# Fitting an antibody Fv to a charged helix and loop on a Wenyingzhuangia protein

The site on this putative sigma-54 modulation protein from Wenyingzhuangia poses a problem of mixed chemistry. Acidic and basic side chains share a helix with small nonpolar patches, and the loop before it exposes polar backbone. A binder has to cover this surface while giving partners to the groups it takes out of water. All structures and binding outcomes here come from computation, not measurement.

Target sequence: MEINFEYPNVSASDRLEAYAIEKLKNLDVKYNFLINADVYFKKENTTSDKTGAICGIRIHGNGVTFFAEASKDNFENAVLEVIKELEPQLKKKKSKLASH

Starting Fv: VH: QVQLQQSDAELVKPGASVKISCKASGYTFTNYDMHWAKQKPEQGLEWIGYINPGNGNTKYNEKFKGKATLTADKSSSTAYMQLNSLTSEDSAVYFCKRESFKHWGQGTTLTVSS VL: DIQMTQSPASLSVSVGETVTITCRASENIKVYLAWYQQKQGKSPQLLVYAVSTLGDGVPSRFSGSGSGTQYSLKINSLQSEDFGSYYCQHYGIDYVTFGGGTRLEIK

Folding the sequences together gives this model.
């Protein structure tokens, strides 16, 4: 699966990319119909230390798009939440493909 | 296409200072930290530090504090490393490297000769 | 600071052989490891990042693996262009550490 990163108004991070790649690679092993993913990181202006680090992931799989976005206290936690939200969507698609 | 073009080789005397440049093209300069590394002949790589060109923030390997000063010029998309109080131990090839693993400058050879 | 111990320091092998180079970290570095190839007189070139992801245009005979404190670069069926130096790199939050390097020479 090809993975692309975008950083609207935040600095790029080799560590964030590696973290996201690990999580997406785990999904790619479980769901063999995935083609590519677009990952973005952005920051909200907030005085709260509990939110403001945003991750969004769009996964494309042979004519189907899966999407989730989360805002957390840091970008790594945002990635984890997005993966958690994507997996039910991917399980549903996998079940439909297995029936053929 | 991302390119990092470093300044030419330098021959300098002990005690002098030198400023090595790394001109970036093919990407948004302010979105990526710029790292610097040192490689002495027949030795490994040493990390010197990085600069965030967007806000000027720097971080240095403790070994290079006081030796190296990192700056960036947004208008020319150029990162700079100044090395002070040169000795023969500073003779090396110096590389700039953009954060994202993939892009290194071609290296700048510094020779400090009495 | 994290220490990276790379082995072997040098290796003499023939074209067509399979080689494994290892890096040991002084603590768990998770996925934050890259591998570079460096030809003499040139800048390092990315081979692998995030432990096992091949860089663009890198031949599939290269592979990375590992977790925790033990990481490896494997080169299957060496080609003549694969001789040179190899470095692992850990990238921490605010610092970078390189392994000591492995010189791969033709037998």
């Amino acid at each position: 699966m090809e993975i692309n990163f975008e950083y609207p108004n935040v600095s790029a991070s080799d560590r964030l990319e590696a973290y996201a790649i690990e999580k997406l690679k785990n999904l790619d092993v479980k769901y063999n119909f995935l083609i590519n993913a677009d990952v973005y990181f952005k920051k909200e202006n907030t005085t709260s230390d509990k939110t403001g680090a945003i991750c969004g992931i769009r996964i494309h799989g042979n004519g189907v798009t899966f999407f989730a976005e989360a805002s957390k206290d840091n970008f790594e936690n945002a990635v984890l939440e997005v993966i958690k939200e994507l997996e039910p969507q991917l399980k549903k698609k996998k079940s439909k493909l297995a029936s053929h | 296409q991302v390119q990092l073009q470093q300044s030419d080789a330098e021959l300098v005397k002990p005690g002098a200072s030198v400023k090595i440049s790394c001109k970036a093209s093919g990407y948004t300069f302010t979105n990526y930290d710029m790292h610097w590394a040192k490689q002495k002949p027949e030795q490994g790589l040493e990390w010197i530090g990085y600069i965030n060109p967007g806000n000027g923030n720097t971080k240095y390997n403790e070994k290079f504090k006081g030796k190296a000063t990192l700056t960036a010029d947004k208008s020319s998309s150029t990162a700079y490393m100044q090395l002070n109080s040169l000795t023969s131990e500073d003779s090396a090839v110096y590389f700039c490297k953009r954060e994202s693993f993939k892009h290194w400058g071609q290296g700048t050879t510094l020779t400090v000769s009495s | 600071d994290i220490q990276m111990t790379q082995s072997p320091a040098s290796l003499s092998v023939s074209v067509g052989e399979t080689v494994t180079i290892t890096c040991r970290a002084s603590e768990n570095i998770k996925v934050y490891l890259a591998w570079y190839q460096q030809k003499q007189g040139k800048s390092p070139q990315l081979l692998v990042y995030a432990v096992s992801t091949l860089g663009d245009g890198v031949p599939s005979r290269f592979s990375g693996s590992g977790s925790g404190t033990q990481y490896s670069l494997k080169i299957n069926s060496l080609q003549s262009e694969d001789f040179g130096s190899y470095y692992c790199q850990h990238y921490g939050i605010d610092y970078v550490t390189f392994g000591g390097g492995t010189r791969l020479e033709i037998k």

HC and LC mark the binder's heavy and light chains, and numbering runs sequentially along each chain. In the starting model, the HC meets the target from Ser11 to Asp14, while the LC lies along the helix from Asp14 to Lys25. Each candidate is built on the current lead, initially this Fv, and compared with it.

## Candidate 1: HC S100F

HC S100F is predicted to be very harmful. In the current lead, HC Ser100 of CDR-H3 hydrogen bonds through its backbone to target Asp14. Phenylalanine has the same backbone groups, yet the model no longer finds a reliable binding arrangement. The ring may be too bulky for this part of the loop. Serine stays.

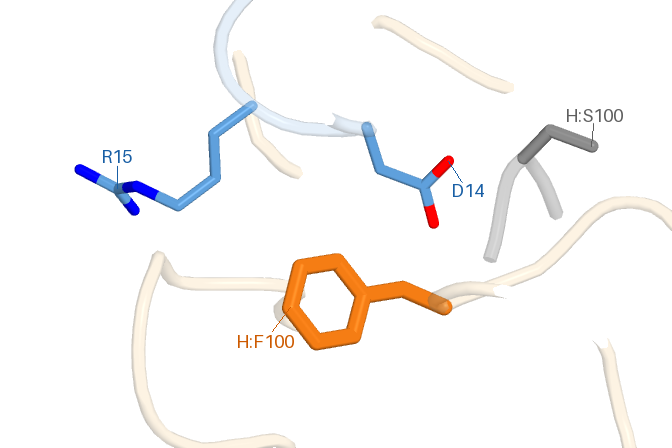
HC S100F is laid onto the earlier design's pose near target Asp14 and Arg15, with the old side chain gray, the new one orange and target residues blue. The close-ups each come from a single predicted structure, whose polar contacts are dashed; the text goes by what most predictions agree on, which may be fewer bonds.

## Candidate 2: LC V31I and G92F

With LC V31I and G92F, predicted affinity is much lower. LC Val31 in CDR-L1 rests against target Ala18 and Glu22, and LC Gly92 in CDR-L3 just grazes target Arg15. Both swaps add volume, and the Fv's placement becomes uncertain. Crowding is plausible, but it cannot be assigned to either position. Neither swap is kept.

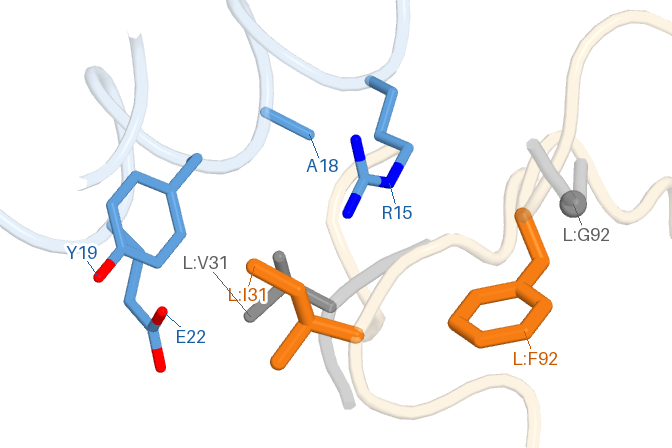
LC V31I and G92F appear with target Arg15, Ala18, Tyr19 and Glu22.

## Candidate 3: HC S100Y and LC Y32R

Pairing HC S100Y with LC Y32R is predicted to be very harmful, and both are dropped. The first swap again puts a ring where serine bonds to target Asp14. The second replaces a CDR-L1 tyrosine lying against target Arg15 and Ala18 with a positive charge, which could repel Arg15. No dependable complex emerges to distinguish these explanations.

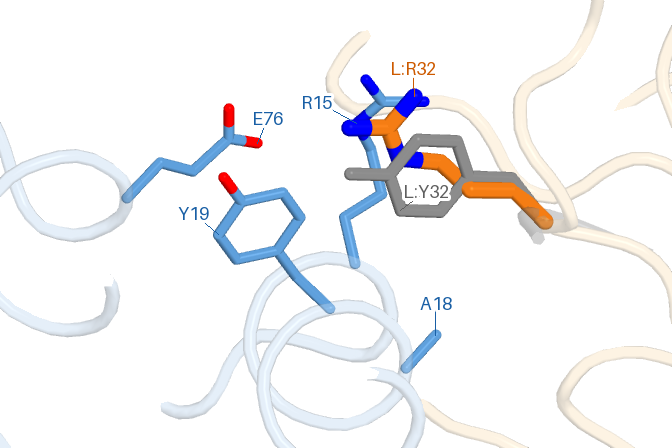
LC Y32R is overlaid on the earlier design's pose beside target Arg15, Ala18, Tyr19 and Glu76.

## Candidate 4: LC Y32W and T53A

Predicted affinity is far lower for LC Y32W with T53A. Tryptophan enlarges the ring that covers target Arg15 and Ala18, while alanine removes the CDR-L2 hydroxyl that hydrogen bonds to target Lys25. Either could be costly, and the modelled complex is too uncertain to show new contacts. The current lead stands.

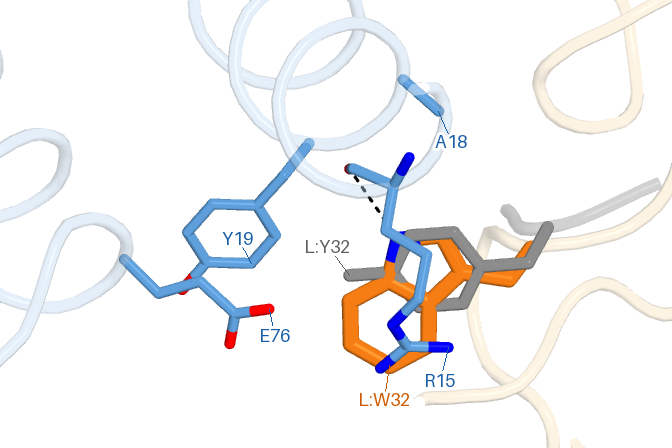
LC Y32W is shown with target Arg15, Ala18, Tyr19 and Glu76.

## Candidate 5: LC G92T

LC G92T alone is predicted to be very harmful. The glycine's marginal contact with target Arg15 does not explain why the variant lacks a well-defined binding mode. Threonine branches close to the backbone, so it may restrict a CDR-L3 shape that glycine adopts easily. Glycine is retained.

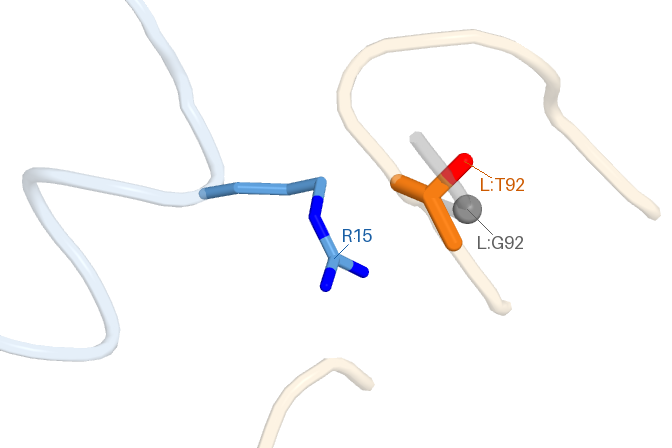
LC G92T is placed on the earlier design's pose next to target Arg15.

## Candidate 6: LC T53V and G92P

LC T53V and G92P together give much lower predicted affinity and are set aside. Valine resembles threonine in shape but cannot make its side-chain hydrogen bond to target Lys25. Proline locks the backbone where glycine skims target Arg15. The model cannot place this Fv reliably, and the two possible costs remain entangled.

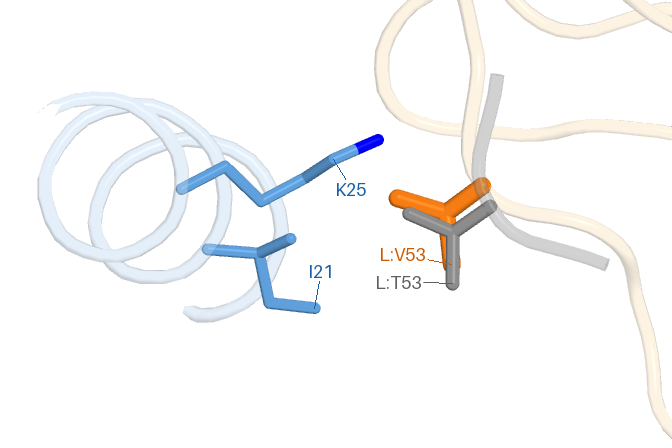
LC T53V is drawn with target Ile21 and Lys25.

## Candidate 7: LC Y91W

The swap LC Y91W is predicted to be very harmful. LC Tyr91 in CDR-L3 occupies a central spot, touching target Asp14, Arg15 and Ala18 and hydrogen bonding through its backbone to Arg15. With tryptophan, no trustworthy interface forms. The larger indole probably exceeds the available space, and the swap is discarded.

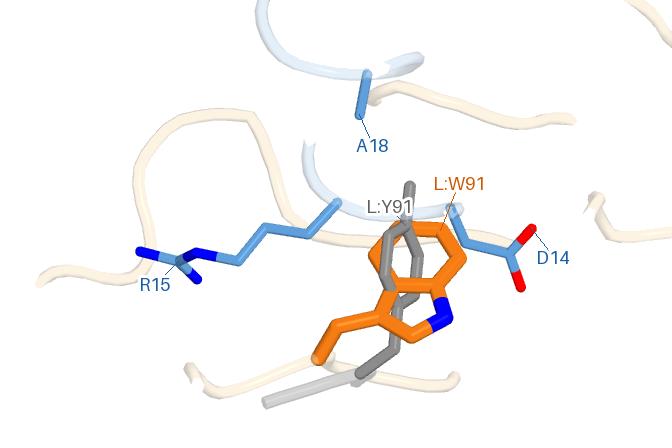
LC Y91W appears among target Asp14, Arg15 and Ala18.

## Candidate 8: LC I93Q

Predicted affinity is lower with LC I93Q. LC Ile93 in CDR-L3 lies against target Arg15, whereas glutamine hardly reaches it. Arginine has a hydrocarbon stem beneath its charged tip, so a nonpolar neighbour can suit it well. Losing that packing is the likely cost, and isoleucine stays.

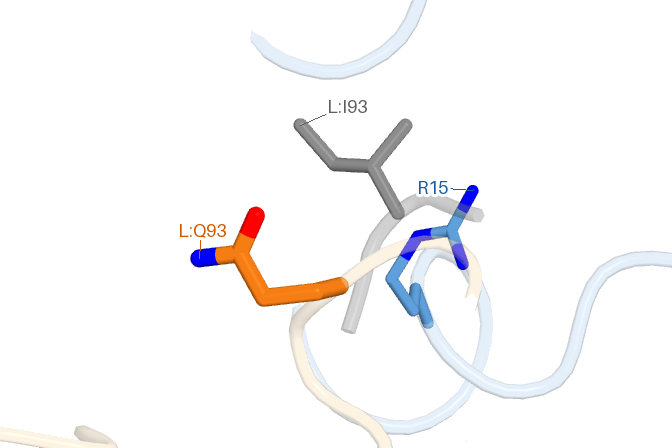
LC I93Q is shown beside target Arg15.

## Candidate 9: HC N52D and LC V31I

HC N52D with LC V31I is predicted to be very harmful. HC Asn52 in CDR-H2 hydrogen bonds to target Ser11, and aspartate trades its donor group for a charge. Isoleucine adds bulk where LC Val31 meets target Ala18 and Glu22. The resulting complex is unresolved, and neither swap is kept. LC V31I has now appeared in two poor pairs, which casts suspicion on it without isolating it.

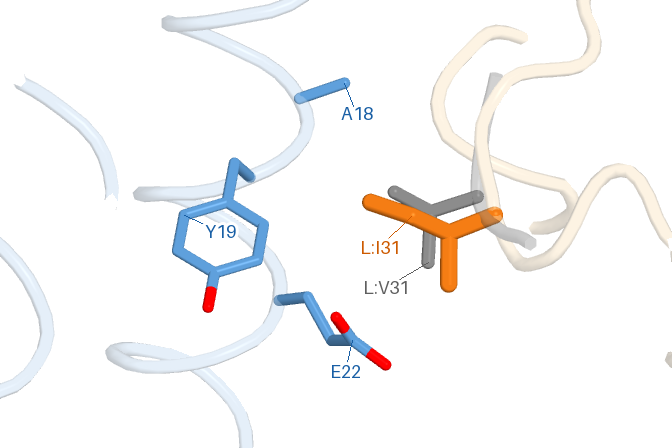
LC V31I is drawn near target Ala18, Tyr19 and Glu22.

## Candidate 10: HC N31T and D33P

HC N31T with D33P is predicted to be helpful. In CDR-H1, HC Thr31 preserves the asparagine's backbone-to-backbone hydrogen bond with target Ala12 and adds contact with target Tyr7. HC Pro33 settles against Ala12, where aspartate has no lasting target contact. The unchanged HC Tyr32 between them also reaches Tyr7.

A less polar, stiffer CDR-H1 may fit the target loop more closely, although the credit belongs to the pair. Both swaps enter the current lead.

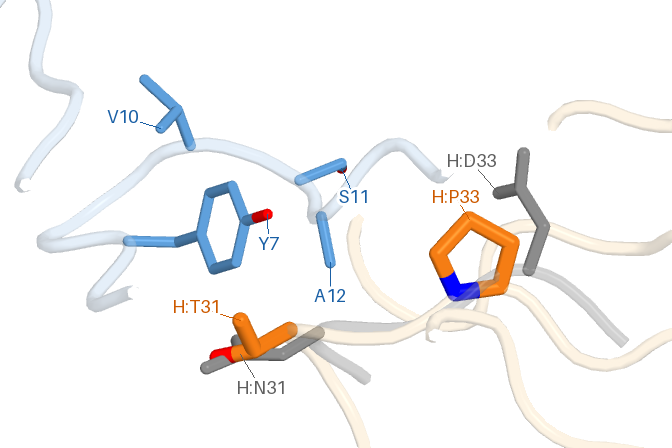
HC N31T and D33P appear with target Tyr7, Val10, Ser11 and Ala12.

## Candidate 11: LC I93E

LC I93E is predicted to be harmless, with no clear gain. Glutamate lies against target Arg15 as isoleucine does, without forming a salt bridge. Its negative charge may help hold it near the arginine, which would explain why it fares better than the similarly shaped but neutral glutamine. The current lead keeps isoleucine.

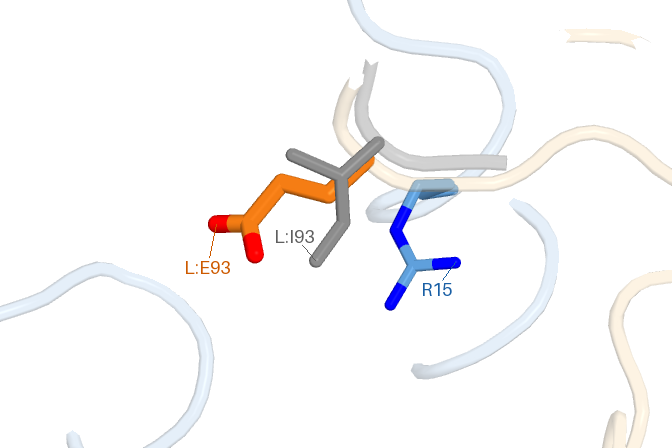
LC I93E is shown next to target Arg15.

## Candidate 12: LC Y91F

Predicted affinity is higher with LC Y91F. Phenylalanine retains the tyrosine's contacts with target Asp14, Arg15 and Ala18, along with the backbone hydrogen bond to Arg15. The contacts therefore do not explain the gain. One possibility is that the tyrosine hydroxyl takes up room or sheds water without finding a partner. The swap joins HC N31T and D33P in the current lead.

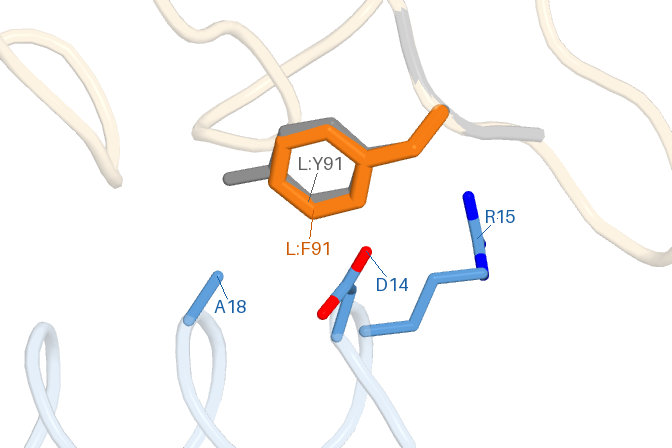
LC Y91F is drawn among target Asp14, Arg15 and Ala18.

## Candidate 13: HC K102E and LC I93E

HC K102E with LC I93E leaves predicted affinity about the same. HC position 102 in CDR-H3 makes no sustained target contact as either lysine or glutamate. LC Glu93 keeps the packing against target Arg15 and this time adds a salt bridge. The cost of pulling the charges out of water may offset their attraction. Neither swap is carried forward.

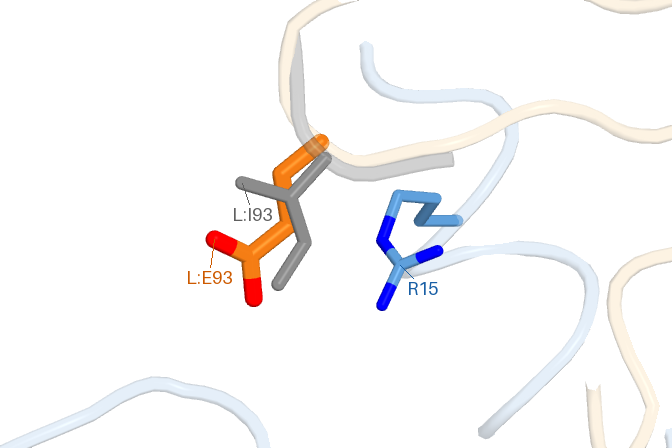
LC I93E appears alongside target Arg15.

## Candidate 14: HC S100E and LC H90Q

Together, HC S100E and LC H90Q are predicted to be very harmful. In the current lead, HC Ser100 hydrogen bonds to target Glu17 as well as Asp14. Glutamate keeps the backbone bond to Asp14 but presses against Glu17, putting like charges close together.

LC Gln90 in CDR-L3 loses the histidine's faint contact with target Arg15, which also loses its hydrogen bond with LC Phe91 and its packing against LC Ile93. Repulsion and a disturbed CDR-L3 may both contribute. The pair is dropped.

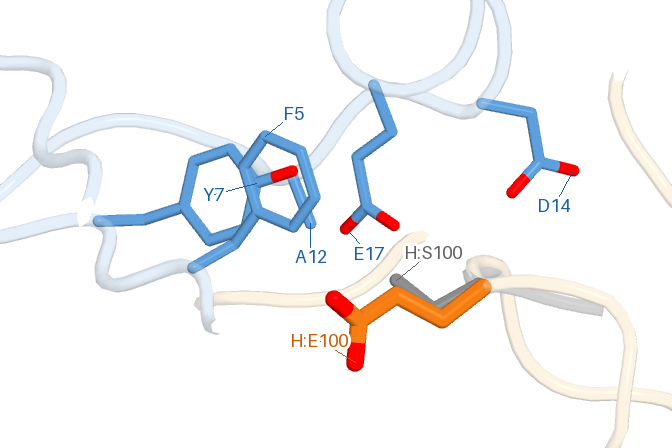
HC S100E is shown with target Phe5, Tyr7, Ala12, Asp14 and Glu17.

## Candidate 15: LC Y32F and F91L

For LC Y32F with F91L, predicted affinity is lower. LC Phe32 still covers target Arg15 and Ala18 and extends to Tyr19, while HC Pro33 picks up target Ser11. LC Leu91 keeps the contacts with Asp14 and Arg15, including the backbone bond, but loses Ala18. A flat ring may span this patch better than leucine, though the missing hydroxyl at LC position 32 could also matter. The current lead is unchanged.

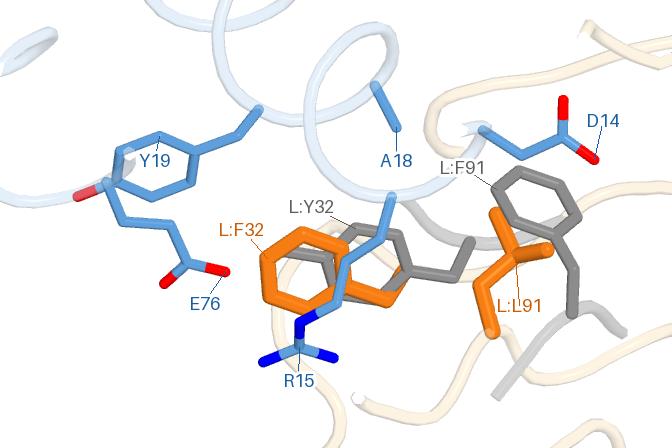
LC Y32F and F91L appear with target Asp14, Arg15, Ala18, Tyr19 and Glu76.

## Candidate 16: LC F91D and G92P

Combining LC F91D and G92P is predicted to be very harmful. Aspartate removes the ring spanning target Asp14, Arg15 and Ala18 and could repel Asp14, while proline constrains the adjoining backbone near Arg15. These remain inferences, because the model settles on no credible complex. Both swaps are discarded.

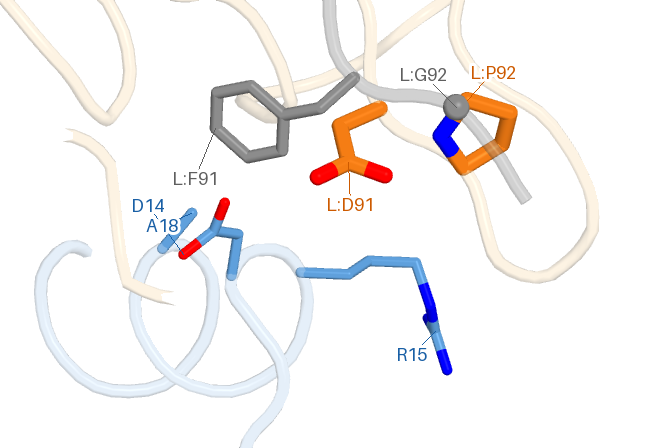
LC F91D and G92P are drawn near target Asp14, Arg15 and Ala18.

## Candidate 17: LC A50I and G92D

LC A50I with G92D is predicted to be harmful. Locally, contacts grow. LC Ile50 in CDR-L2 reaches target Ile21 as well as the Ala18 that alanine touches. LC Asp92 turns a glancing contact with target Arg15 into a salt bridge, and LC Tyr32 gains a hydrogen bond to that arginine.

Across the interface, HC Pro33 gains target Ser11, but HC Tyr32 loses target Tyr7, HC Glu99 loses target Ala12, and HC Ser100 loses its bond to target Glu17. The LC gains may come at the expense of how the HC sits. The pair is not kept.

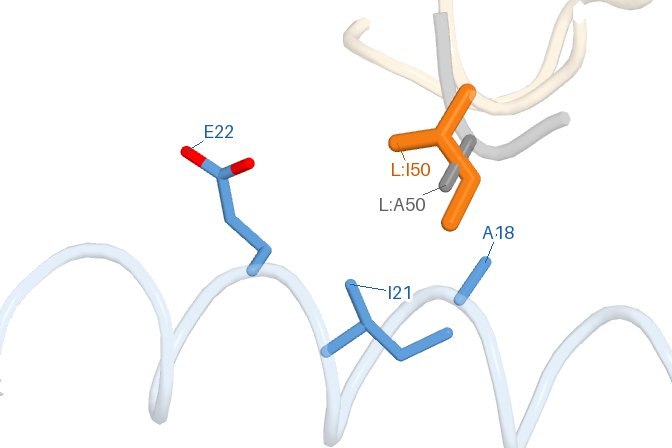
LC A50I is shown with target Ala18, Ile21 and Glu22.

## Candidate 18: LC I93E

LC I93E, now alone on the lead carrying LC Phe91, is again predicted to be harmless without being helpful. Glutamate takes over isoleucine's contact with target Arg15, but the salt bridge of candidate 13 is absent, suggesting that it is not a dependable feature. Isoleucine remains.

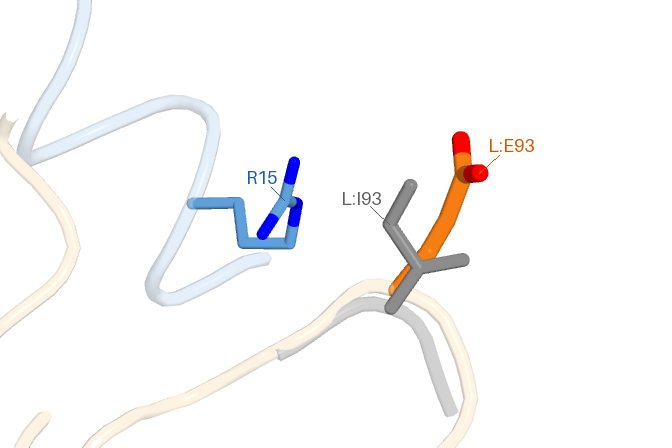
LC I93E is drawn beside target Arg15.

## The resulting design: HC N31T, HC D33P and LC Y91F

Candidate 12 is the best design overall, with much higher predicted affinity than the starting Fv and a confidently modelled interface.

Final Fv: VH: QVQLQQSDAELVKPGASVKISCKASGYTFTTYPMHWAKQKPEQGLEWIGYINPGNGNTKYNEKFKGKATLTADKSSSTAYMQLNSLTSEDSAVYFCKRESFKHWGQGTTLTVSS VL: DIQMTQSPASLSVSVGETVTITCRASENIKVYLAWYQQKQGKSPQLLVYAVSTLGDGVPSRFSGSGSGTQYSLKINSLQSEDFGSYYCQHFGIDYVTFGGGTRLEIK

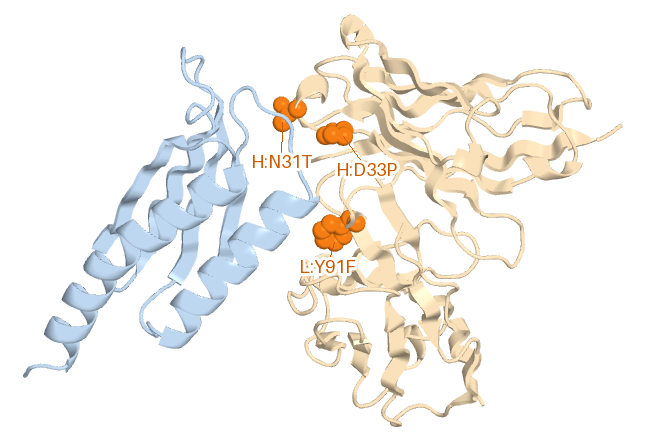
The whole final complex shows the target in pale blue and the binder in pale orange, with the side chains from HC N31T, HC D33P and LC Y91F as orange spheres.

## What this target wants from a binder

Along the target loop, the predictions favor HC Thr31 and Pro33 as a pair, with HC Thr31 and Tyr32 covering target Tyr7 and HC Asn52 bonding to target Ser11. Target Asp14 is held by a salt bridge from HC Lys97 and by hydrogen bonds involving HC Glu99, Ser100 and Phe101. Small, neutral serine is favored at HC position 100, where it also bonds to target Glu17.

Along the helix, they favor moderately sized side chains covering target Arg15 and Ala18. Phenylalanine does best at LC position 91, supported by LC Val31, Tyr32 and Ala50, while LC position 93 accepts isoleucine or glutamate. LC Tyr49 covers target Ile21, and the hydroxyls of LC Ser52 and Thr53 pair with target Lys25, though their individual worth is untested.

The predictions argue against phenylalanine at HC position 100 and, on the LC, tryptophan at 91, threonine at 92 and glutamine at 93. Every other replacement of HC Ser100 or LC Gly92 also fares poorly, although always alongside a second swap. Candidates that add a salt bridge to target Arg15 show no net predicted gain, so preserving the fit of both chains appears to matter more than adding charge pairs.